Side-chain swaps in a nanobody directed at a bacterial nucleotidyltransferase domain-containing protein

The surface covered by the nanobody lay on a bacterial nucleotidyltransferase domain-containing protein and comprised a helix near the start of the chain, a later strand, and the loop and helix following that strand. It offered exposed backbone groups and hydrophobic side chains among charged residues. All structures and binding changes described here were predictions of a computational model, not experimental observations.

Target sequence: MAVQERRGKTYPIRFTTEEALSRILPLLEQDRRIENAYLFGSRTRKTGHSADIDIAISTVQNFSWEDYYPLYGKLSKILHSDRIDLVWMNEADPILCFEIFKNGKILFYRDPDRLNDFELKYKKRYYDYVLYLNKRRRNREVGL

Starting nanobody sequence: EVQLVESGGGLVQAGGSLRLSCVASGITVEDSQLAWYRQPPGNERDWVATIVDELTLYADSVKGRFTVSRDNAKNTLYLQMNSLEPEDTATYYCWDYNNRIWGQGTLVTVSS

Predicted complex (target, then binder):
Amino acid sequence: MAVQERRGKTYPIRFTTEEALSRILPLLEQDRRIENAYLFGSRTRKTGHSADIDIAISTVQNFSWEDYYPLYGKLSKILHSDRIDLVWMNEADPILCFEIFKNGKILFYRDPDRLNDFELKYKKRYYDYVLYLNKRRRNREVGL
Amino acid sequence: EVQLVESGGGLVQAGGSLRLSCVASGITVEDSQLAWYRQPPGNERDWVATIVDELTLYADSVKGRFTVSRDNAKNTLYLQMNSLEPEDTATYYCWDYNNRIWGQGTLVTVSS
Repeated sequence: MAVQERRGKTYPIRFTTEEALSRILPLLEQDRRIENAYLFGSRTRKTGHSADIDIAISTVQNFSWEDYYPLYGKLSKILHSDRIDLVWMNEADPILCFEIFKNGKILFYRDPDRLNDFELKYKKRYYDYVLYLNKRRRNREVGL
Repeated sequence: EVQLVESGGGLVQAGGSLRLSCVASGITVEDSQLAWYRQPPGNERDWVATIVDELTLYADSVKGRFTVSRDNAKNTLYLQMNSLEPEDTATYYCWDYNNRIWGQGTLVTVSS
């Protein structure tokens, strides 16, 4: 029986993290509806190996899922890969947003004051969520 | 207290070069996420470049002409600007993401 090499082997990713970012950042920057962009995911920080690339964006209020999917498609096309995870932070849960703020790397942002306002707003949502969980936990344990 | 102080701006003719410096105190440049922004006269502030860990990232308009770098021993961020064009005329700022502070800015004027 032929070769199971394809099942147990991945092809090398042609792009380093820097090369991948160099390809996708012009697309993100040109879209003025994107306010901030982050790289996240701990494995992409040390890629001498081929890792998925995890990107988070925040946007203006009139950005929708109808705008999101074409954007993802453009990123996937220019990277020749479906191995991109594109998080739309405006719609993401508070825990994921907080993780991105804490451990992610800022790629660009339009205006530092608006960046600060966005991050404060979403950090407050996280703290409010934690407070809610603590009230529930008084009766029992909640792991996370 | 954290401070960022930009310098190196001035008047230069199109095609010329300048190197901007951003001297930091109260932070370690090596450990910081730092960026250069610029504000053209009468316009909003635009992103120019970011340095984080070993990554250097550039706006499309400056790619290939500008280079961001660090000197960790001097705790200084640099922006080397080559092949300057009149559209590069702006006040240039460094920004520290971690502490949410700006420098005071340094004016670059590129004459045709």

Residues were numbered sequentially along each chain, not by an antibody scheme. The nanobody met the target with its framework and its three variable loops, CDR1, CDR2 and CDR3. Every swap was made in the nanobody, and each mutant was compared with the template, meaning the best design up to that point.

With V52T+Y97F, computed binding went down. In the template, Val52 of CDR2 rested against target Lys105, while Tyr97 of CDR3 touched target Ile106, Leu115 and Glu119 and hydrogen-bonded to that glutamate. The swaps added a hydroxyl at the first site and removed one at the second. The mutant could not be placed reliably on the target, so its contacts were unknown.

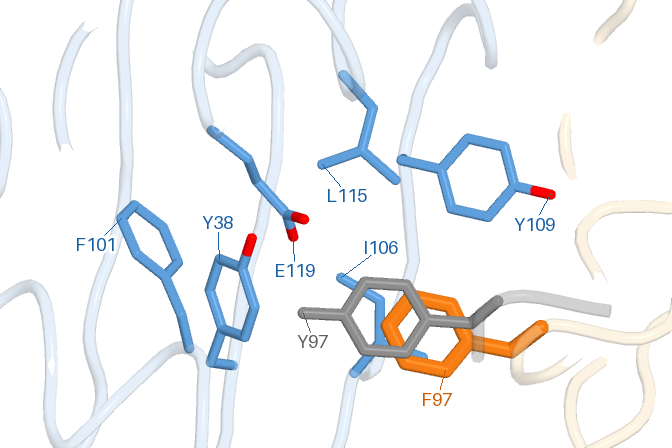
Y97F, with the old side chain in gray, the new one in orange and target residues, including Ile106, Leu115 and Glu119, in blue. In every panel, a dashed line is a polar contact in that particular model; the text follows the consensus of the predictions, so the two can differ.

V52L+Y97F also reduced predicted binding. Leucine kept position 52 hydrophobic but brought a longer side chain to the contact with target Lys105. No dependable complex emerged. The shared Y97F swap was a possible cause of both losses, but it was never tested alone.

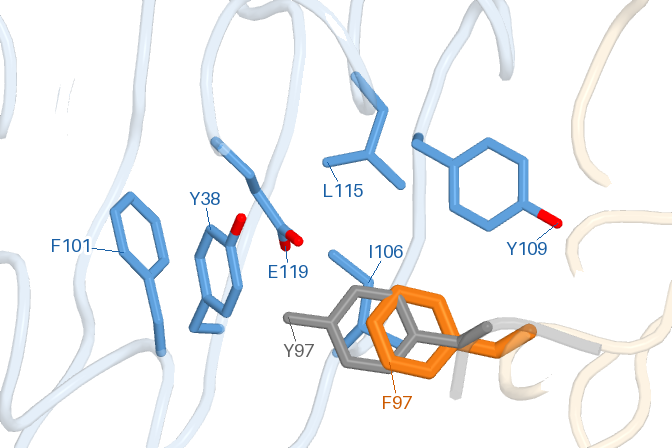
Y97F among target Ile106, Tyr109, Leu115 and Glu119.

The Q33E+R100K mutant was expected to be a weaker binder. Gln33 of CDR1 had lain against target Lys105 and hydrogen-bonded to the Ile106 backbone, and Arg100 of CDR3 had formed a hydrogen bond with target Asn116 and a salt bridge with Glu119. The new arrangement was uncertain, but glutamate lacks the amide's hydrogen-bond donor, and lysine may have bridged two partners less readily than arginine.

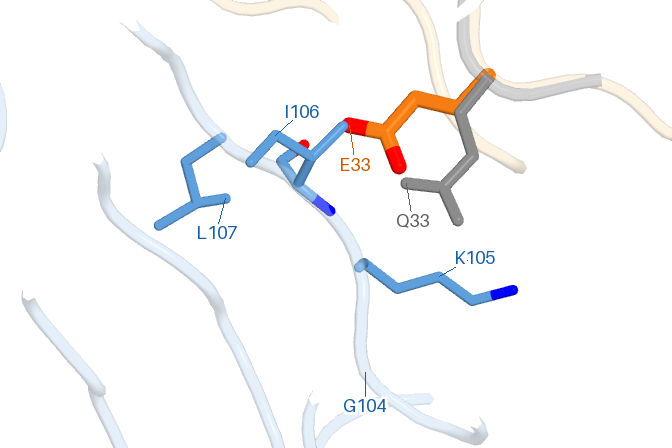
Q33E laid onto the template's pose, beside target Lys105 and Ile106.

Predicted binding was reduced by L57G+Y97W. Leu57 of CDR2 had nestled against Leu21 and Leu25 on the target's early helix. Glycine removed that hydrophobic side chain, while tryptophan enlarged the ring near target Leu115 and Glu119. Either could have spoiled the fit, which the model left unresolved.

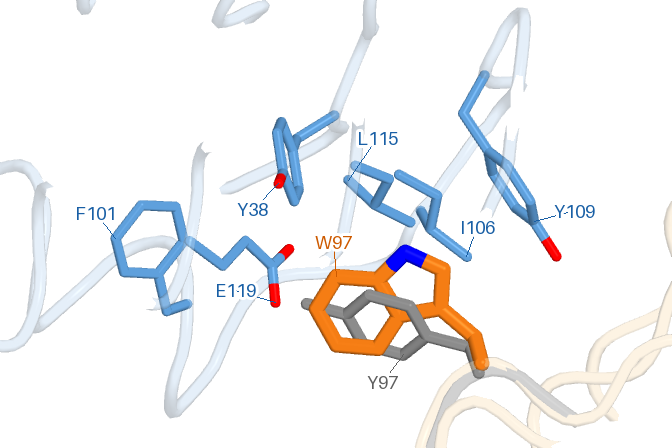
Y97W laid onto the template's pose, near target Ile106, Leu115 and Glu119.

For E30S+R100F, computed binding went down. Glu30 of CDR1 had no lasting contact with the target. Phenylalanine at position 100 removed a positive charge close to target Lys123, but could not reproduce the bonds to Asn116 and Glu119. That loss seemed the likelier cause, although no trustworthy structure confirmed it.

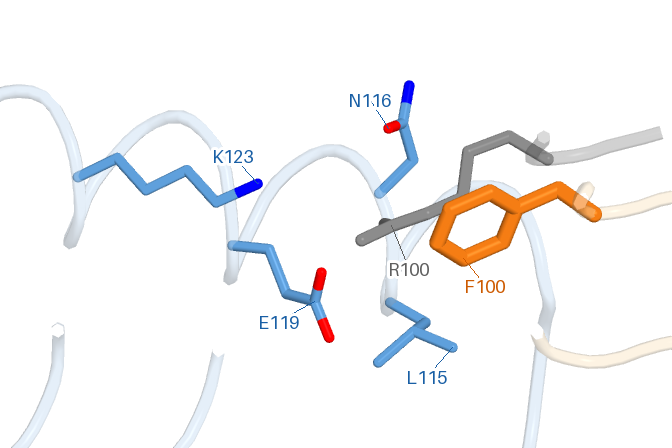
R100F with target Leu115, Asn116, Glu119 and Lys123.

T50I+V52F was expected to bind more weakly than the template. Thr50 of CDR2 had hydrogen-bonded to the backbone of target Leu107, which an isoleucine side chain cannot do. Phenylalanine may also have crowded target Lys105, but the mutant's position was too uncertain to tell.

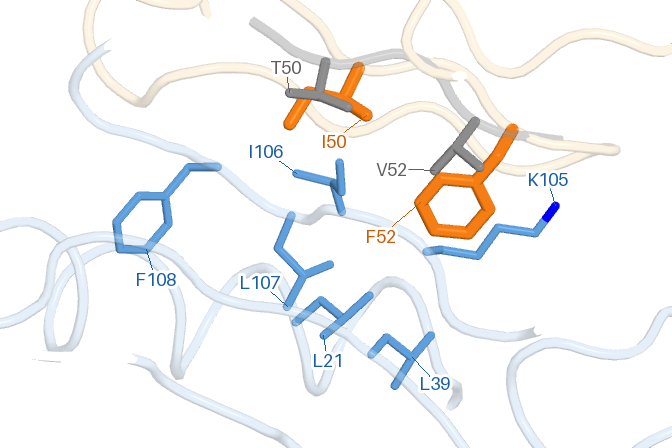
T50I and V52F beside target Lys105, Ile106, Leu107 and Phe108.

Q33Y+T50V lowered computed binding. Both original residues had bonded to the backbone of the target strand, at Ile106 and Leu107. Tyrosine replaced an amide with a bulky ring, and valine kept threonine's shape without its hydroxyl. No clear binding mode was found, perhaps because both bonds were disturbed.

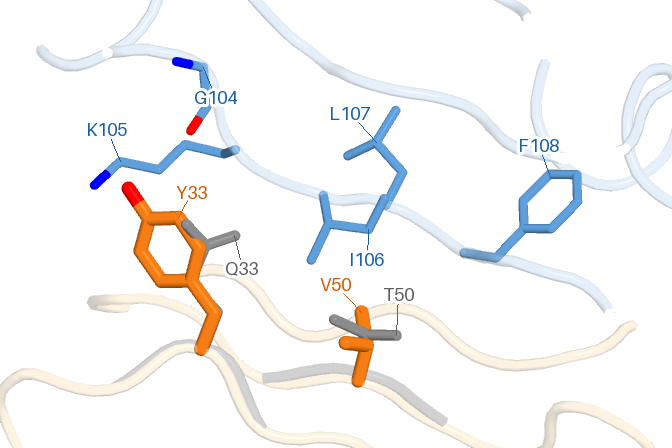
Q33Y and T50V laid onto the template's pose, along target Gly104 to Phe108.

In the W95Y+R100H mutant, predicted binding was reduced. Trp95 of CDR3 had covered target Tyr109 and Pro112 and hydrogen-bonded to the tyrosine. The smaller ring plausibly covered less, and histidine, short and mostly neutral, seemed a poorer partner for target Glu119. The new contacts could not be established, and the starting design remained the template.

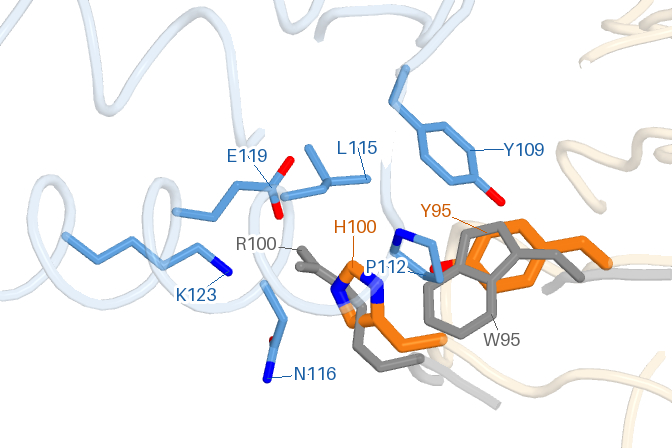
W95Y and R100H near target Tyr109, Pro112, Asn116 and Glu119.

With L55I+Y97L, computed binding went up sharply. Ile55 of CDR2 lay against target Glu18, as leucine had. Position 97 gave up the tyrosine's contacts, including the hydrogen bond to target Glu119; Leu97 instead leaned on target Tyr109 and bonded to it through its own backbone, while nanobody Trp95 lost its hydrogen bond to that residue. Elsewhere in the nanobody, the Thr56 backbone gained a hydrogen bond to target Glu18, Leu57 reached target Ser22, and Asp60 bonded to target Gln30.

A smaller side chain at position 97 may have let the nanobody settle more closely on both strand and helix, although the effects of the two swaps could not be separated. Both were carried forward in the new template.

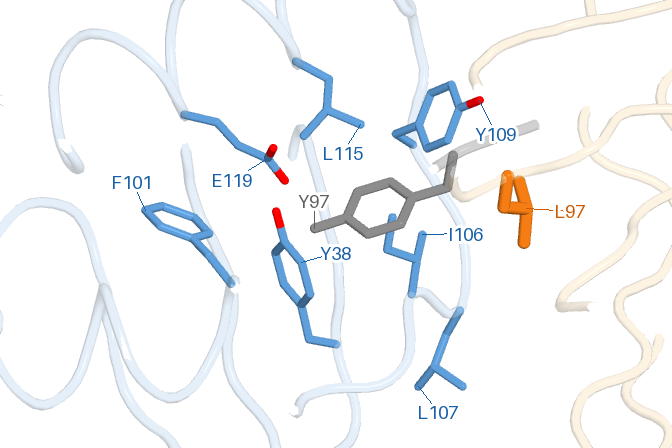
Y97L among target Ile106, Tyr109, Leu115 and Glu119.

T56D+R100M greatly reduced predicted binding relative to this template. Thr56 had bonded through its backbone, which aspartate could also do, but the added negative charge may have been repelled by target Glu18. Arg100 had by now been lying along target Pro112 and Leu115 as well as bonding to Asn116 and Glu119, and methionine could imitate only the nonpolar part of that role. The model gave no firm placement.

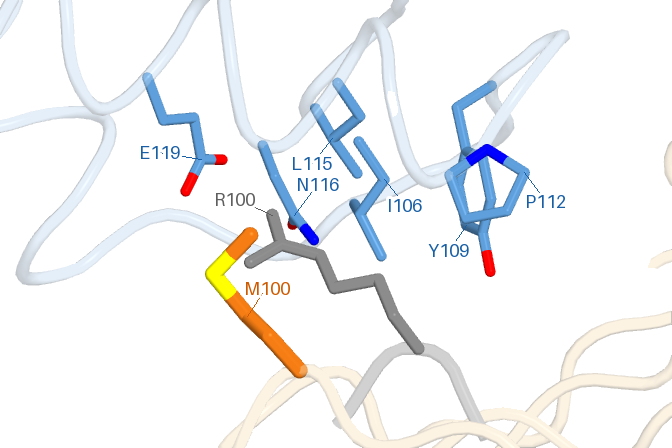
R100M with target Pro112, Leu115, Asn116 and Glu119.

The Q33M+N98I mutant was expected to be a much weaker binder. Asn98 of CDR3 had only grazed target Ile106, whereas Gln33 had bonded to its backbone. Methionine has roughly glutamine's length but no amide, which suggested a lost bond. Without a reliable complex, a poor fit of Ile98 could not be excluded.

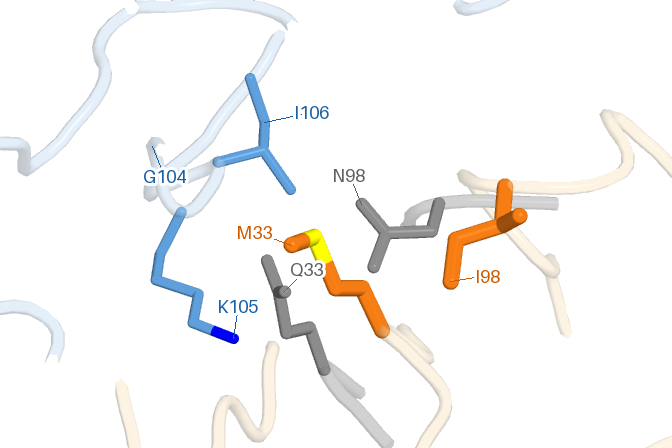
Q33M and N98I beside target Gly104, Lys105 and Ile106.

Computed binding fell steeply for D53Q+D96M. Asp53 of CDR2 had formed a salt bridge with target Lys105, and Asp96 of CDR3 had scarcely reached target Tyr109. Losing the charge pair was a plausible cause, though methionine might also have reshaped CDR3. The mutant's orientation remained undetermined.

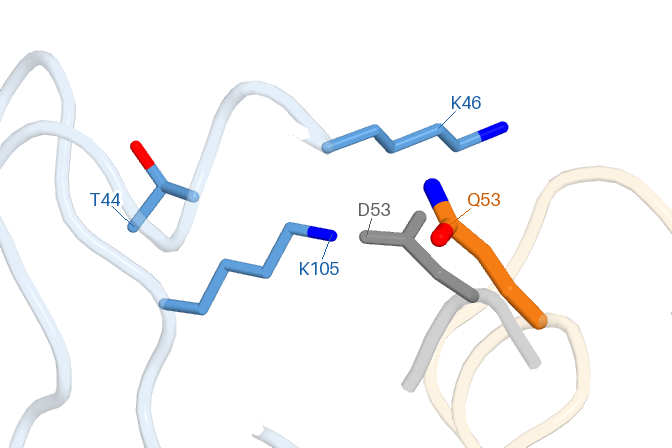
D53Q with target Thr44, Lys46 and Lys105.

With D31Y+L57R, predicted binding was strongly reduced. Asp31 of CDR1 had made no consistent contact, but Leu57 had sat against target Leu21, Ser22 and Leu25. A long, charged arginine probably suited this largely hydrophobic patch poorly, although no convincing complex was obtained.

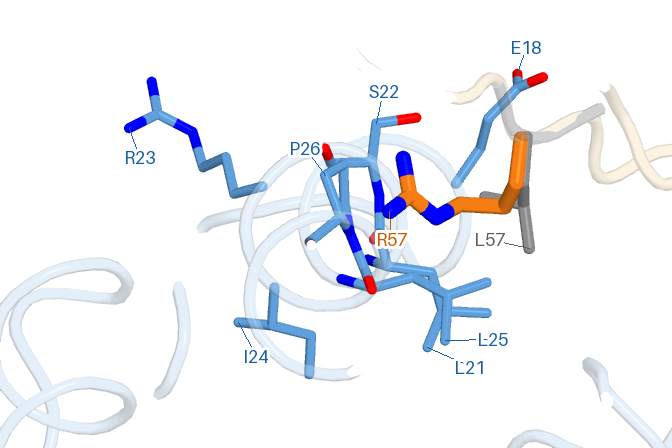
L57R laid onto the template's pose, near target Leu21, Ser22 and Leu25.

L57V+N98G improved predicted binding. Val57 kept the contacts with target Leu21 and Leu25 and dropped the one with Ser22, while Gly98 brushed target Ile106 as lightly as asparagine had. The contacts therefore did not explain the gain. A more compact side chain on the helix or a freer CDR3 backbone might have contributed. This mutant became the template.

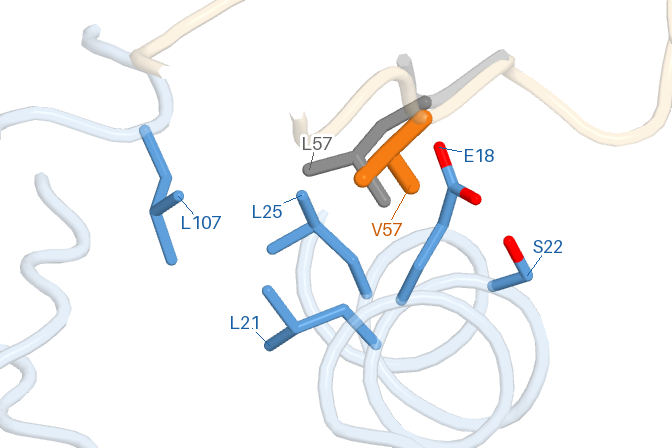
L57V beside target Leu21, Ser22, Leu25 and Leu107.

For V57L+R100F, computed binding went far down. The first swap restored a leucine that earlier templates had accommodated against target Leu21 and Leu25. The second removed the arginine that bonded to target Asn116 and Glu119. The mutant could not be positioned with confidence; the arginine's loss was the stronger suspect, though the reversal may have added to it.

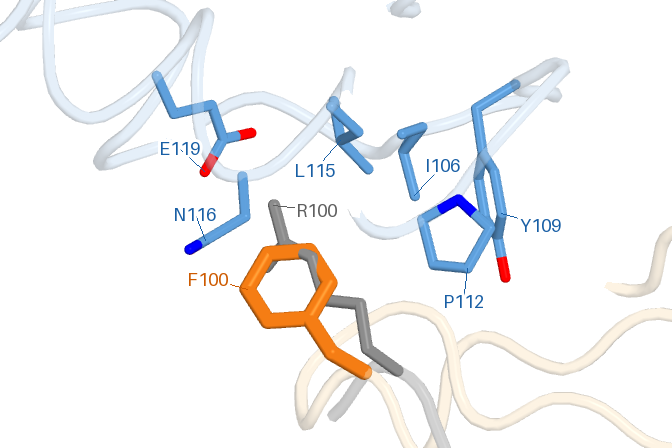
R100F near target Pro112, Leu115, Asn116 and Glu119.

E54M+L97K was expected to be a far weaker binder. Glu54 of CDR2 had made only marginal contact with target Glu18, whereas Leu97 had fitted against target Ile106 and Tyr109. Lysine may have brought a charge into that nonpolar contact, but where it would lie was not resolved.

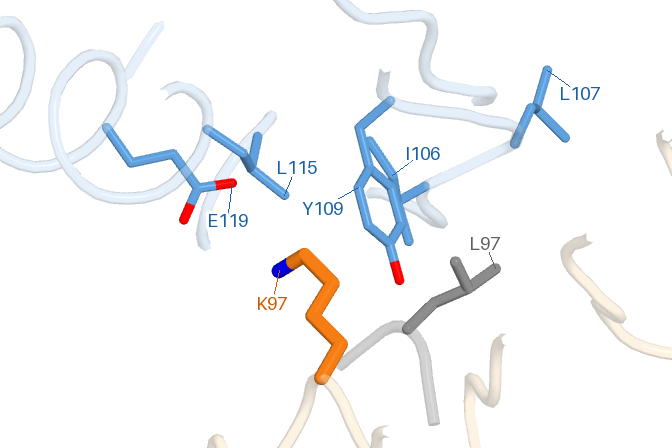
L97K among target Ile106, Tyr109, Leu115 and Glu119.

Predicted binding was greatly reduced by Q33W+L97Y. Tryptophan replaced the glutamine that had bonded to the backbone of target Ile106, and tyrosine returned where leucine had met target Ile106 and Tyr109. Two larger rings may have crowded the strand, and no well-defined complex resulted. The template was kept.

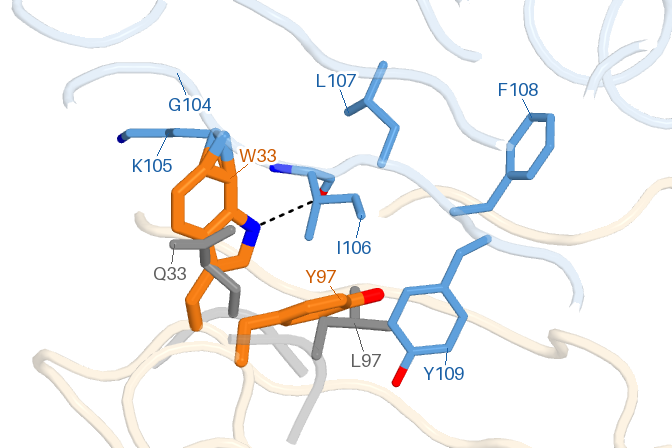
Q33W and L97Y along target Gly104 to Tyr109.

The best design overall carried L55I+L57V+Y97L+N98G and was expected to be a much stronger binder than the starting nanobody. Its interface was predicted with moderate confidence.

Final nanobody sequence: EVQLVESGGGLVQAGGSLRLSCVASGITVEDSQLAWYRQPPGNERDWVATIVDEITVYADSVKGRFTVSRDNAKNTLYLQMNSLEPEDTATYYCWDLGNRIWGQGTLVTVSS

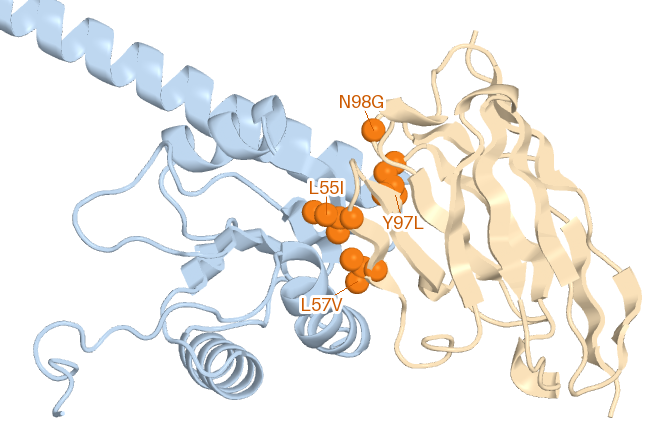
The whole final complex, with the target in pale blue, the nanobody in pale orange and side chains that differ from the start as orange spheres.

Along the target strand, the predictions favored polar side chains able to bond to backbone: nanobody Gln33, Thr50 and Tyr37 met target Ile106, Leu107 and Tyr109, respectively. Beside them, nanobody Val52 and the acidic Asp53 engaged target Lys105. On the early helix, they favored branched hydrophobic residues, Ile55 and Val57, over the patch around target Leu21. In CDR3, they favored Trp95 and an aliphatic Leu97 against target Tyr109, glycine at position 98, and Arg100 reaching target Asn116 and Glu119. The framework added contacts that were never varied, with Trp47 on target Leu25, Glu29 and Phe108, Trp102 on target Pro112, and salt bridges from Glu44 and Arg45 to target Arg32 and Asp111.

The changes to avoid, judged only from paired swaps, were replacing Gln33, Thr50, Val52, Asp53, Trp95 or Arg100, putting glycine or arginine at position 57, and putting an aromatic ring or lysine at position 97. Overall, the predictions favored keeping the backbone-binding groups and charge pairs intact while fitting modestly sized aliphatic side chains to the target's hydrophobic patches.